The target is an F-box/FBD/LRR-repeat protein, At1g13570-like, from Nicotiana. Its binding site consists of several helices and neighbouring loops, mixing nonpolar and charged side chains. The binder is a nanobody.

Target sequence: MSNDDYMGKYLDPWIIFVSKHGIQKLTIHLPDSREYELPYGILTCSSLTHLEVFASAVFKPSDCVKFPNLVSLELEDTQIEFAPKLENLTIDDIDIENLNPIVTSIKHLSLDGSSLKTLAELFHVPADRLVLPQNLQTLKICDLKISVEQFPCALILLRGSSNLYELDLSVAVQVEESDIRELSSYLSKAESHVNEALSMIQKMRVKEFKGSRAEMYLIKLLLAHSPKLEKMIVEQFKNFNSGECIEHLKELISFPRASTKAVIKYL

Starting nanobody: EVQLVESGGGLVQPGGSLTLSCAASGFTFRVYLMAWYRQAPGKKRELVAYINTGGGTTYMKSVKGRFTISRDNAKNSVYLQMNSLRAEDTAVYYCAAENNFLYERYWGQGTLVTVSS

Predicted complex (target, then binder):
Amino acid sequence: MSNDDYMGKYLDPWIIFVSKHGIQKLTIHLPDSREYELPYGILTCSSLTHLEVFASAVFKPSDCVKFPNLVSLELEDTQIEFAPKLENLTIDDIDIENLNPIVTSIKHLSLDGSSLKTLAELFHVPADRLVLPQNLQTLKICDLKISVEQFPCALILLRGSSNLYELDLSVAVQVEESDIRELSSYLSKAESHVNEALSMIQKMRVKEFKGSRAEMYLIKLLLAHSPKLEKMIVEQFKNFNSGECIEHLKELISFPRASTKAVIKYL
Amino acid sequence: EVQLVESGGGLVQPGGSLTLSCAASGFTFRVYLMAWYRQAPGKKRELVAYINTGGGTTYMKSVKGRFTISRDNAKNSVYLQMNSLRAEDTAVYYCAAENNFLYERYWGQGTLVTVSS
């Protein structure tokens, strides 16, 4: 059984994940020498506009994944094999020695926050089945909920990769105060794991900043636990008036920083 | 304090049915994977079934189609419906709660299921 066969078992959950939640860009780099079966469903994913895959291409029909809005596709020797639905995976399919290397080679990942809830199914497995991206360099998450359901999944992605240097985030508009309090209590039990996840990050961007309590909690947390941080960029959602900007800046600069060299840029 | 309390084990004849229940407390149940393991005499503990936070279920091959795992987050409970029981299903069954972010796994004390004529 070749590595190409096992790659297909794990790629379809990513394709299904991407197709459901509006992810627009995903870059996948595969070993050059493999033949790879391209699933029919890749071409019908409703949200994906750009996909780059460098592997042997093998096509296998399926109705579970669609790319109806794909405008640019570049394939070079690609091969993809469909996996069954996540909720119906058989325990006997666990073979950690043959884990799909595509998960370990992903360098750039962009997804929305509701997609993290769906992605959590990949991380809610018995510990000996857990597979994390190991080579991730950048992670972008839009509409992240500051909640126990979504935020720890983002931290798990960060923890698997020692090469991650850039994190781009935007926070969901509708986040309850009770969700923030519950997450804060949850993470207080896991401070060492938060430190581990953020230990190598050099650049962070918080986009569409609205001045919300959830965004302030997130920025405070990130600054406190990122010892190698060089730059925190906070980009306004709109042009706030001078009084609002001053209040935002006063709070942001008051936050403790694990990195003495961190610079906050308010744009 | 974390607690997982199993119930519903007992003696049953081949072809019979049992429902195992596990009541959980002391942690945020809805963000933990819940699982049933079993350990037959002289054998290592093995994973039987699990249910993730989104309700997705996974079964070992020998029980698929006969066993059903389910959860009720409002009652902080997980269940294992066991049908068409066979002698080889005889084991102590353990409820487990797992959270990979916290590196935590909690075990119940187990409940004995005996399948014999």

Residues are numbered sequentially along each chain, not by an antibody scheme. Structures and outcomes are all computed rather than measured, with each effect judged by comparing how the predicted interfaces score. Each variant is built on and compared with the current lead, initially the starting nanobody.

## Variant 1: positions 53, 101 and 102

With valine in place of Thr53, leucine in place of Phe101 and methionine in place of Leu102, predicted binding is essentially unchanged, and the starting design stays. In CDR2, Val53 touches the target's His124 but loses threonine's hydrogen bond to it. In CDR3, Leu101 reaches less of the target's nonpolar surface, while Met102 adds contact with target Lys189 and a backbone hydrogen bond to His193. Gains may offset losses.

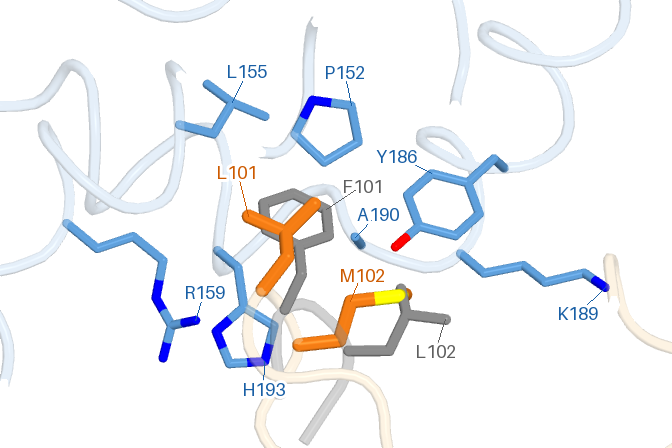
Leucine in place of Phe101 and methionine in place of Leu102 near target Tyr186 and His193, with old side chains gray, new ones orange and target residues blue. In every panel, a dashed line is a polar contact in that particular model; the discussion ignores those that don't recur across predictions.

## Variant 2: position 53

Proline in place of Thr53 is predicted to boost binding and becomes part of the current lead. It rests against target His124 without the old hydrogen bond, and some contacts with target Glu87 and Ile91 disappear. The contacts do not explain the gain, though proline may steady CDR2.

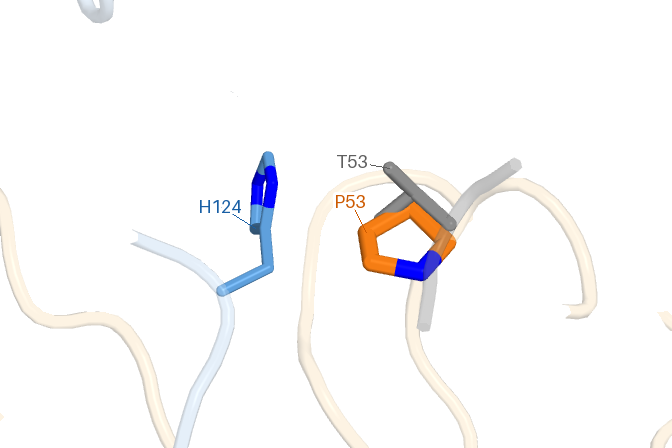
Proline in place of Thr53, beside target His124.

## Variant 3: position 100

Tyrosine in place of Asn100 ranks worse and is dropped. This CDR3 asparagine hydrogen-bonds to the target backbone at Phe123 and Val125. Tyrosine trades those bonds for contacts that include target Leu132 and Ile156, apparently a poor exchange.

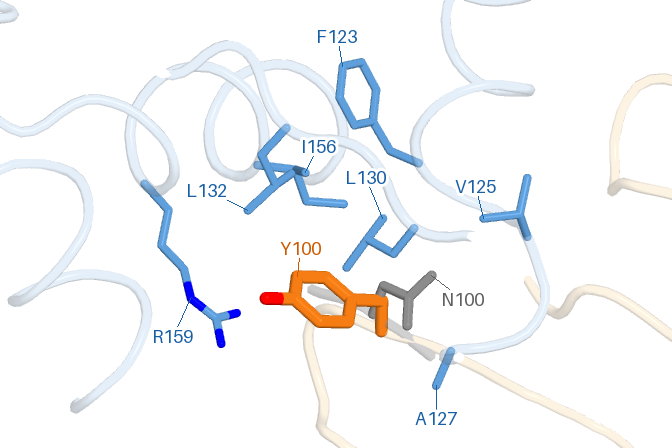
Tyrosine in place of Asn100, near target Phe123, Val125 and Leu132.

## Variant 4: position 28

Tyrosine in place of Thr28 is superior by the score and is carried forward. The CDR1 threonine only grazes target Glu182, whereas the longer tyrosine lies against it and forms a hydrogen bond. New contacts elsewhere, with target Ile91, Tyr186 and His193, may also help.

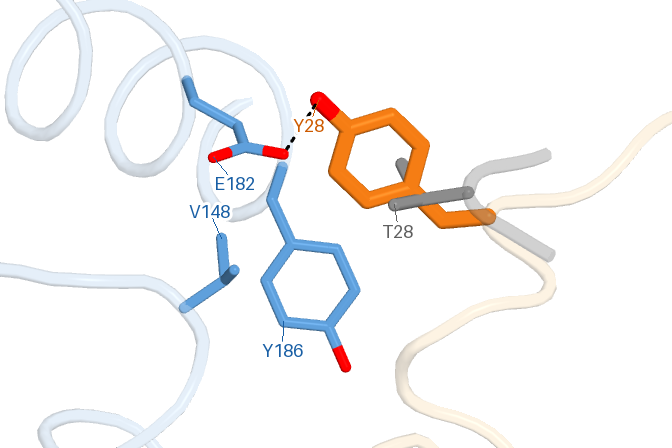
Tyrosine in place of Thr28, near target Val148, Glu182 and Tyr186.

## Variant 5: positions 30, 58 and 103

Tryptophan in place of Arg30, leucine in place of Thr58 and leucine in place of Tyr103 sharply reduce predicted binding, so none is kept. CDR1 loses its salt bridges to target Glu149 and Glu182, and position 103 loses hydrogen bonds to target Arg159 and Glu196. Leu58 gains contact with target Ile91, probably too little to repay stripping charged residues of their partners.

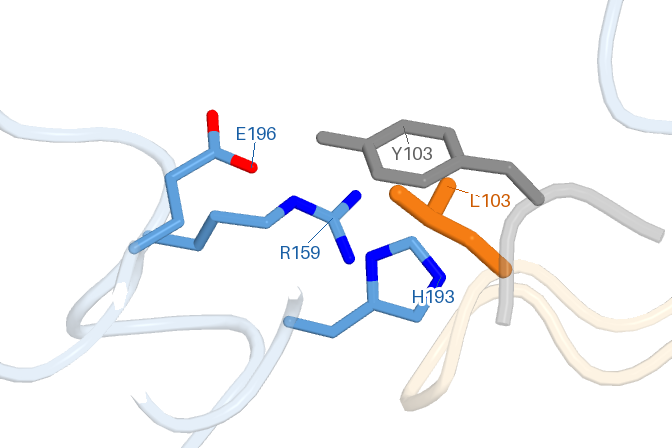
Leucine in place of Tyr103, near target Arg159, His193 and Glu196.

## Variant 6: position 99

Proline in place of Asn99 ranks far worse and is discarded. Asparagine hydrogen-bonds to target Tyr186, which proline's side chain cannot do, and proline may also distort CDR3. This variant cannot be placed reliably on the target, so both explanations are tentative.

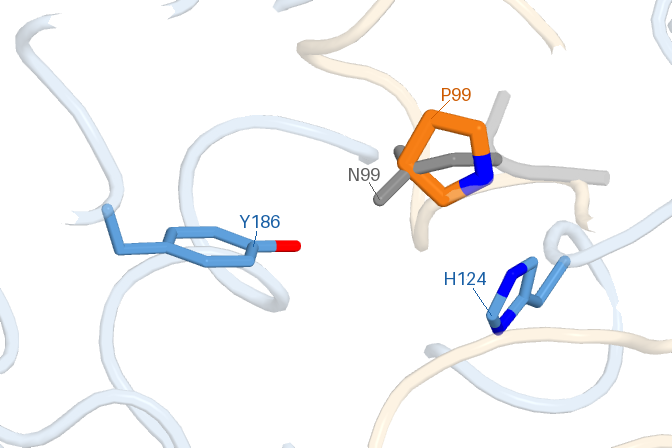
Proline in place of Asn99, with target His124 and Tyr186.

## Variant 7: positions 100 and 101

Combining tyrosine in place of Asn100 with leucine in place of Phe101 is far inferior by the score, and the current lead stands. The modelled pose is too uncertain to read. Plausibly, CDR3 cannot afford to lose asparagine's bonds to the target backbone and phenylalanine's broad contact together.

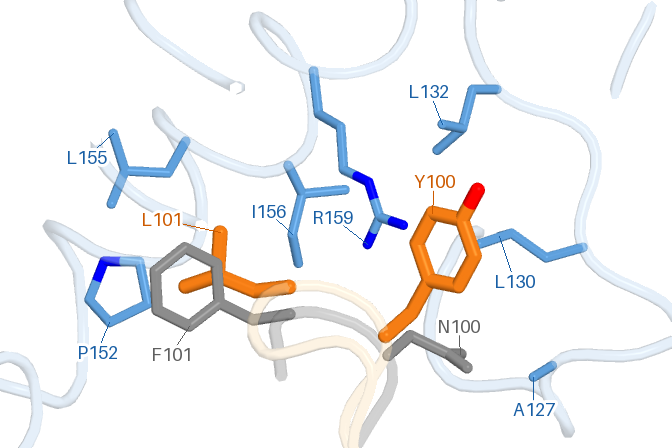
Tyrosine in place of Asn100 and leucine in place of Phe101, with target Leu130, Ile156 and Arg159.

## Variant 8: positions 100, 101 and 103

Lysine in place of Asn100, leucine in place of Phe101 and arginine in place of Tyr103 leave predicted binding about level and are not adopted. Unlike tyrosine, Lys100 preserves the hydrogen bond to the backbone of target Val125. Leu101 covers less surface, while Arg103 forms a salt bridge with target Glu196 but approaches the positive Arg159. These effects may cancel.

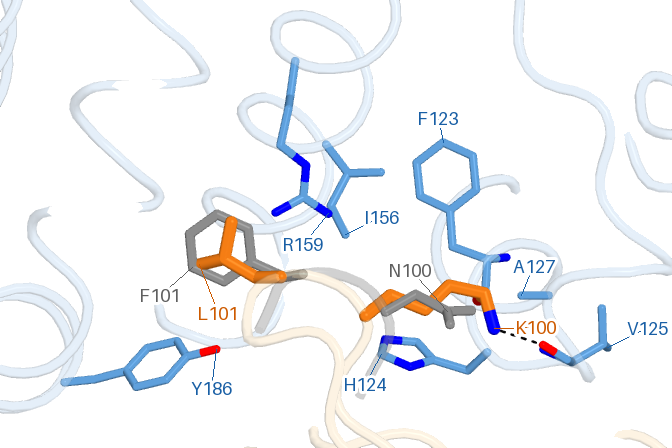
Lysine in place of Asn100 and leucine in place of Phe101, near target Val125, Arg159 and Tyr186.

## Variant 9: positions 28, 50 and 59

Asparagine in place of Tyr28, glutamate in place of Tyr50 and tryptophan in place of Tyr59 are predicted to diminish binding and are set aside. Asn28 still hydrogen-bonds to target Glu182 but no longer lies against it. In CDR2, Glu50 exchanges contact with target Val125 and Pro126 for a salt bridge to Arg129, while position 59 remains peripheral. Lost aromatic contact may outweigh the new charge pair.

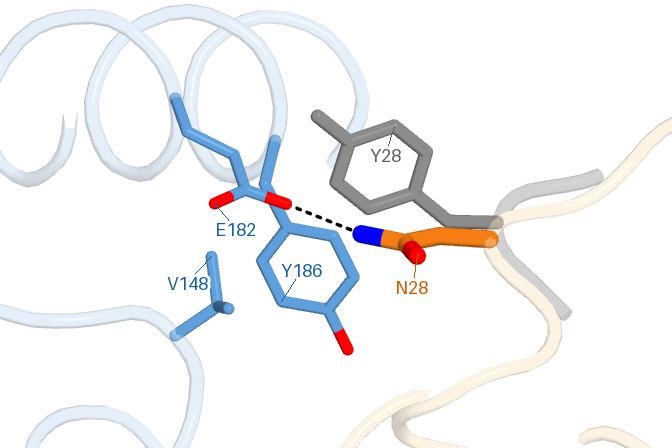
Asparagine in place of Tyr28, near target Val148, Glu182 and Tyr186.

## Variant 10: position 100

With glycine in place of Asn100, predicted binding is greatly reduced, so asparagine stays. The backbone bond to target Arg159 survives, but interactions with Phe123, Val125 and Leu130 vanish, and binder Tyr103 lets go of target Glu196. The asparagine side chain seems to help position the surrounding loop.

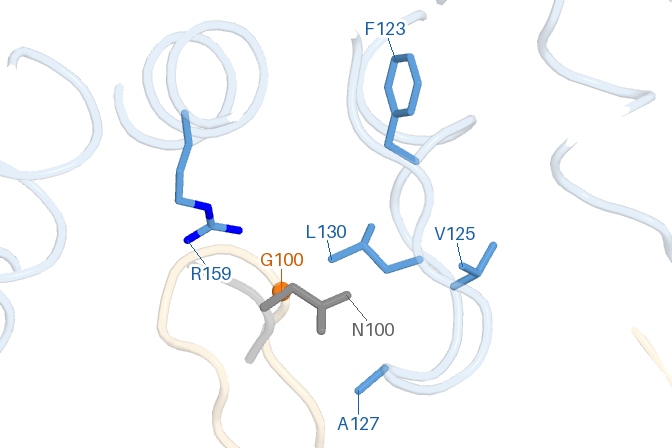
Glycine in place of Asn100, near target Phe123, Val125 and Arg159.

## Variant 11: positions 33 and 103

Valine in place of Leu33 together with histidine in place of Tyr103 ranks better, and this variant becomes the current lead. Val33 maintains CDR1's contact with target His124 and Val125. His103 keeps the hydrogen bond to target Arg159 but gives up His193 and Glu196. Elsewhere, binder Arg30 and Tyr50 settle against target Glu182 and Arg129, respectively. The contacts offer no clear cause for the gain.

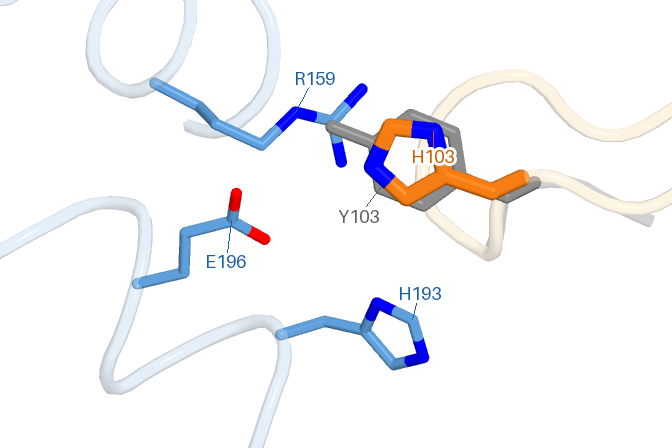
Histidine in place of Tyr103, near target Arg159, His193 and Glu196.

## Variant 12: positions 28, 31 and 103

Aspartate in place of Tyr28, phenylalanine in place of Val31 and arginine in place of His103 improve predicted binding, and all are carried forward. Phe31 offers a larger nonpolar face to target Val148 and Tyr186, and Arg103 pairs with target Glu196 despite the like charge of nearby Arg159. Together these may outweigh position 28's lost hold on target Glu182 and binder Arg30's lost bridge to target Glu149.

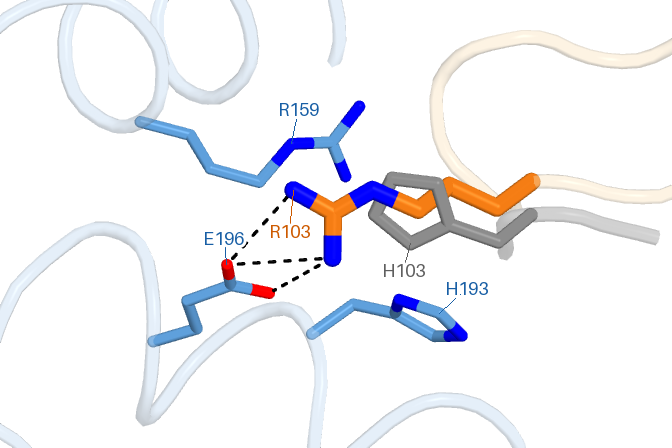
Arginine in place of His103, near target Arg159, His193 and Glu196.

## Variant 13: position 103

Asparagine in place of Arg103 is inferior by the score and is not kept. Shorter and neutral, it touches target His193 but forfeits the salt bridge to Glu196. Binder Phe101 also shifts from target Leu155 and Tyr186 toward His124, suggesting that position 103 influences how CDR3 sits.

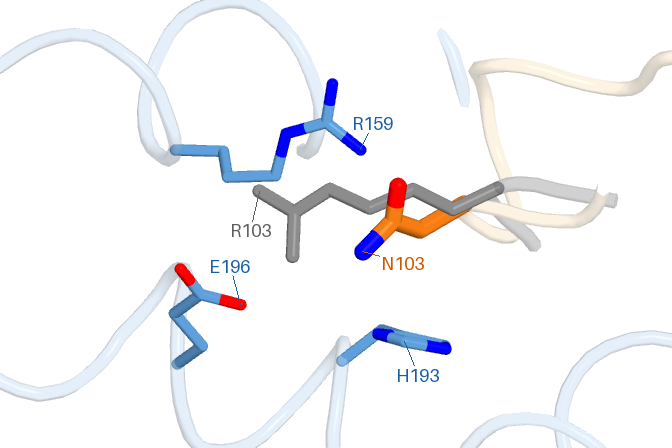
Asparagine in place of Arg103, near target Arg159, His193 and Glu196.

## Variant 14: positions 98 and 105

Leucine in place of Glu98 and isoleucine in place of Arg105 are predicted to diminish binding severely, and both are dropped. Leu98 still meets target Pro126 but loses the hydrogen bond to the backbone of Ala127. Ile105 cannot replace arginine's salt bridge with target Asp128. This stretch appears to need polar partners.

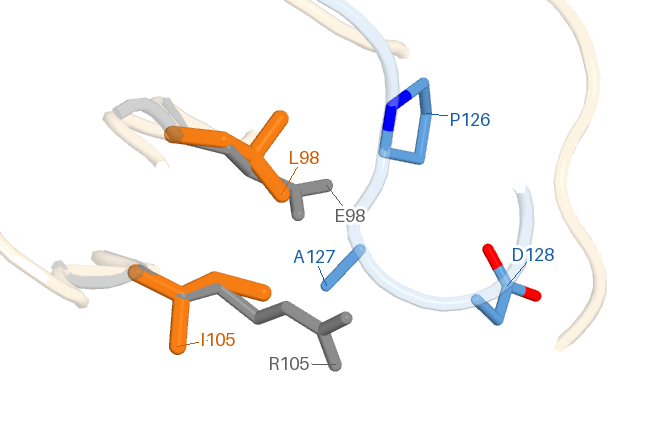
Leucine in place of Glu98 and isoleucine in place of Arg105, near target Pro126, Ala127 and Asp128.

## Variant 15: positions 31 and 101

Methionine in place of Phe31 plus tyrosine in place of Phe101 ranks far worse, leaving the current lead intact. Met31 loses target Val148, and binder Arg30 loses its bridge to target Glu182. Tyr101 hydrogen-bonds to target His124 and abandons much of the pocket, including Leu155, Tyr186 and Leu187. Its hydroxyl may suit that nonpolar setting poorly, though either substitution could contribute.

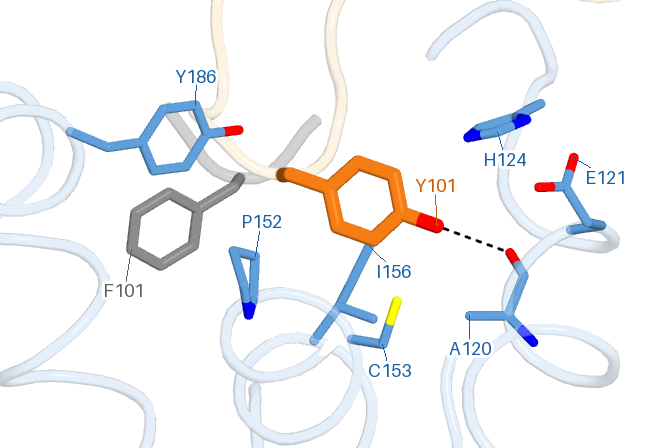
Tyrosine in place of Phe101, near target His124, Pro152 and Ile156.

## Variant 16: positions 50 and 101

With phenylalanine in place of Tyr50 and glutamate in place of Phe101, predicted binding is reduced, and neither is retained. Phe50 preserves the contacts with target Val125 and Pro126. Glu101 bonds to target His124 but loses most pocket contacts, making it the likelier cause, since burying a charge is costly.

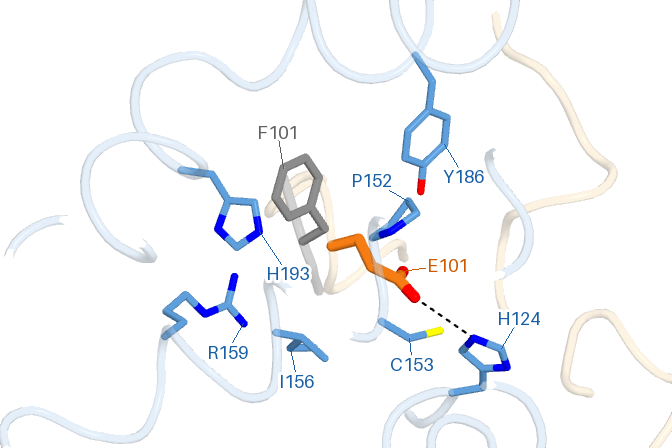
Glutamate in place of Phe101, near target His124, Pro152 and Tyr186.

## Variant 17: position 53

Leucine in place of Pro53 ranks worse, so proline stays. Both touch target His124, and the contacts do not distinguish them. Proline's advantage over both threonine and leucine may lie in its constrained backbone.

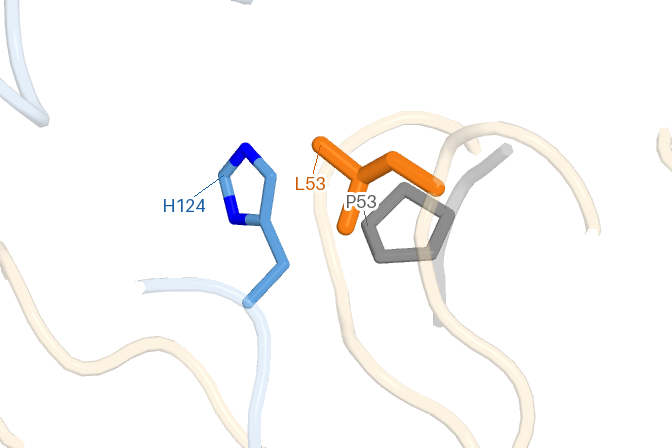
Leucine in place of Pro53, beside target His124.

## The overall picture

Variant 12 is the best design and ranks far better than the start. It differs by carrying Asp28, Phe31, Val33, Pro53 and Arg103.

Final nanobody: EVQLVESGGGLVQPGGSLTLSCAASGFDFRFYVMAWYRQAPGKKRELVAYINPGGGTTYMKSVKGRFTISRDNAKNSVYLQMNSLRAEDTAVYYCAAENNFLRERYWGQGTLVTVSS

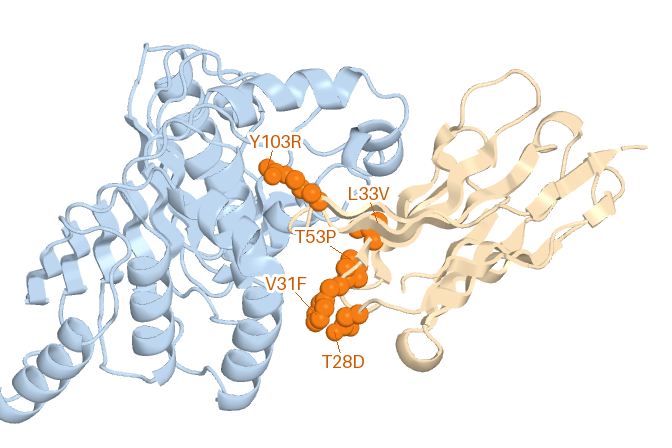
The final complex, with the target pale blue, the binder pale orange and side chains that differ from the start as orange spheres.

The predictions favor an interface centred on CDR3. Phenylalanine at 101 fills the target pocket formed by Pro152, Leu155, Ile156, Tyr186 and Leu187, and leucine is tolerated only in some combinations. Position 100 favors a side chain that hydrogen-bonds to the target backbone, as asparagine does. Polar partners surround this core: binder Glu98 for the backbone of target Ala127, Asn99 for target Tyr186 and Arg105 for target Asp128. At 103, arginine reaches target Glu196 and outranks asparagine.

Outside CDR3, the favored binder has proline at 53, nonpolar side chains at 31 and 33, an aromatic ring at 50 and arginine at 30 facing target Glu182. The predictions argue against glycine or tyrosine at 100 and proline at 99. With less certainty, because the substitutions came in groups, they also discourage polar side chains at 101 and nonpolar replacements for the binder's salt bridges.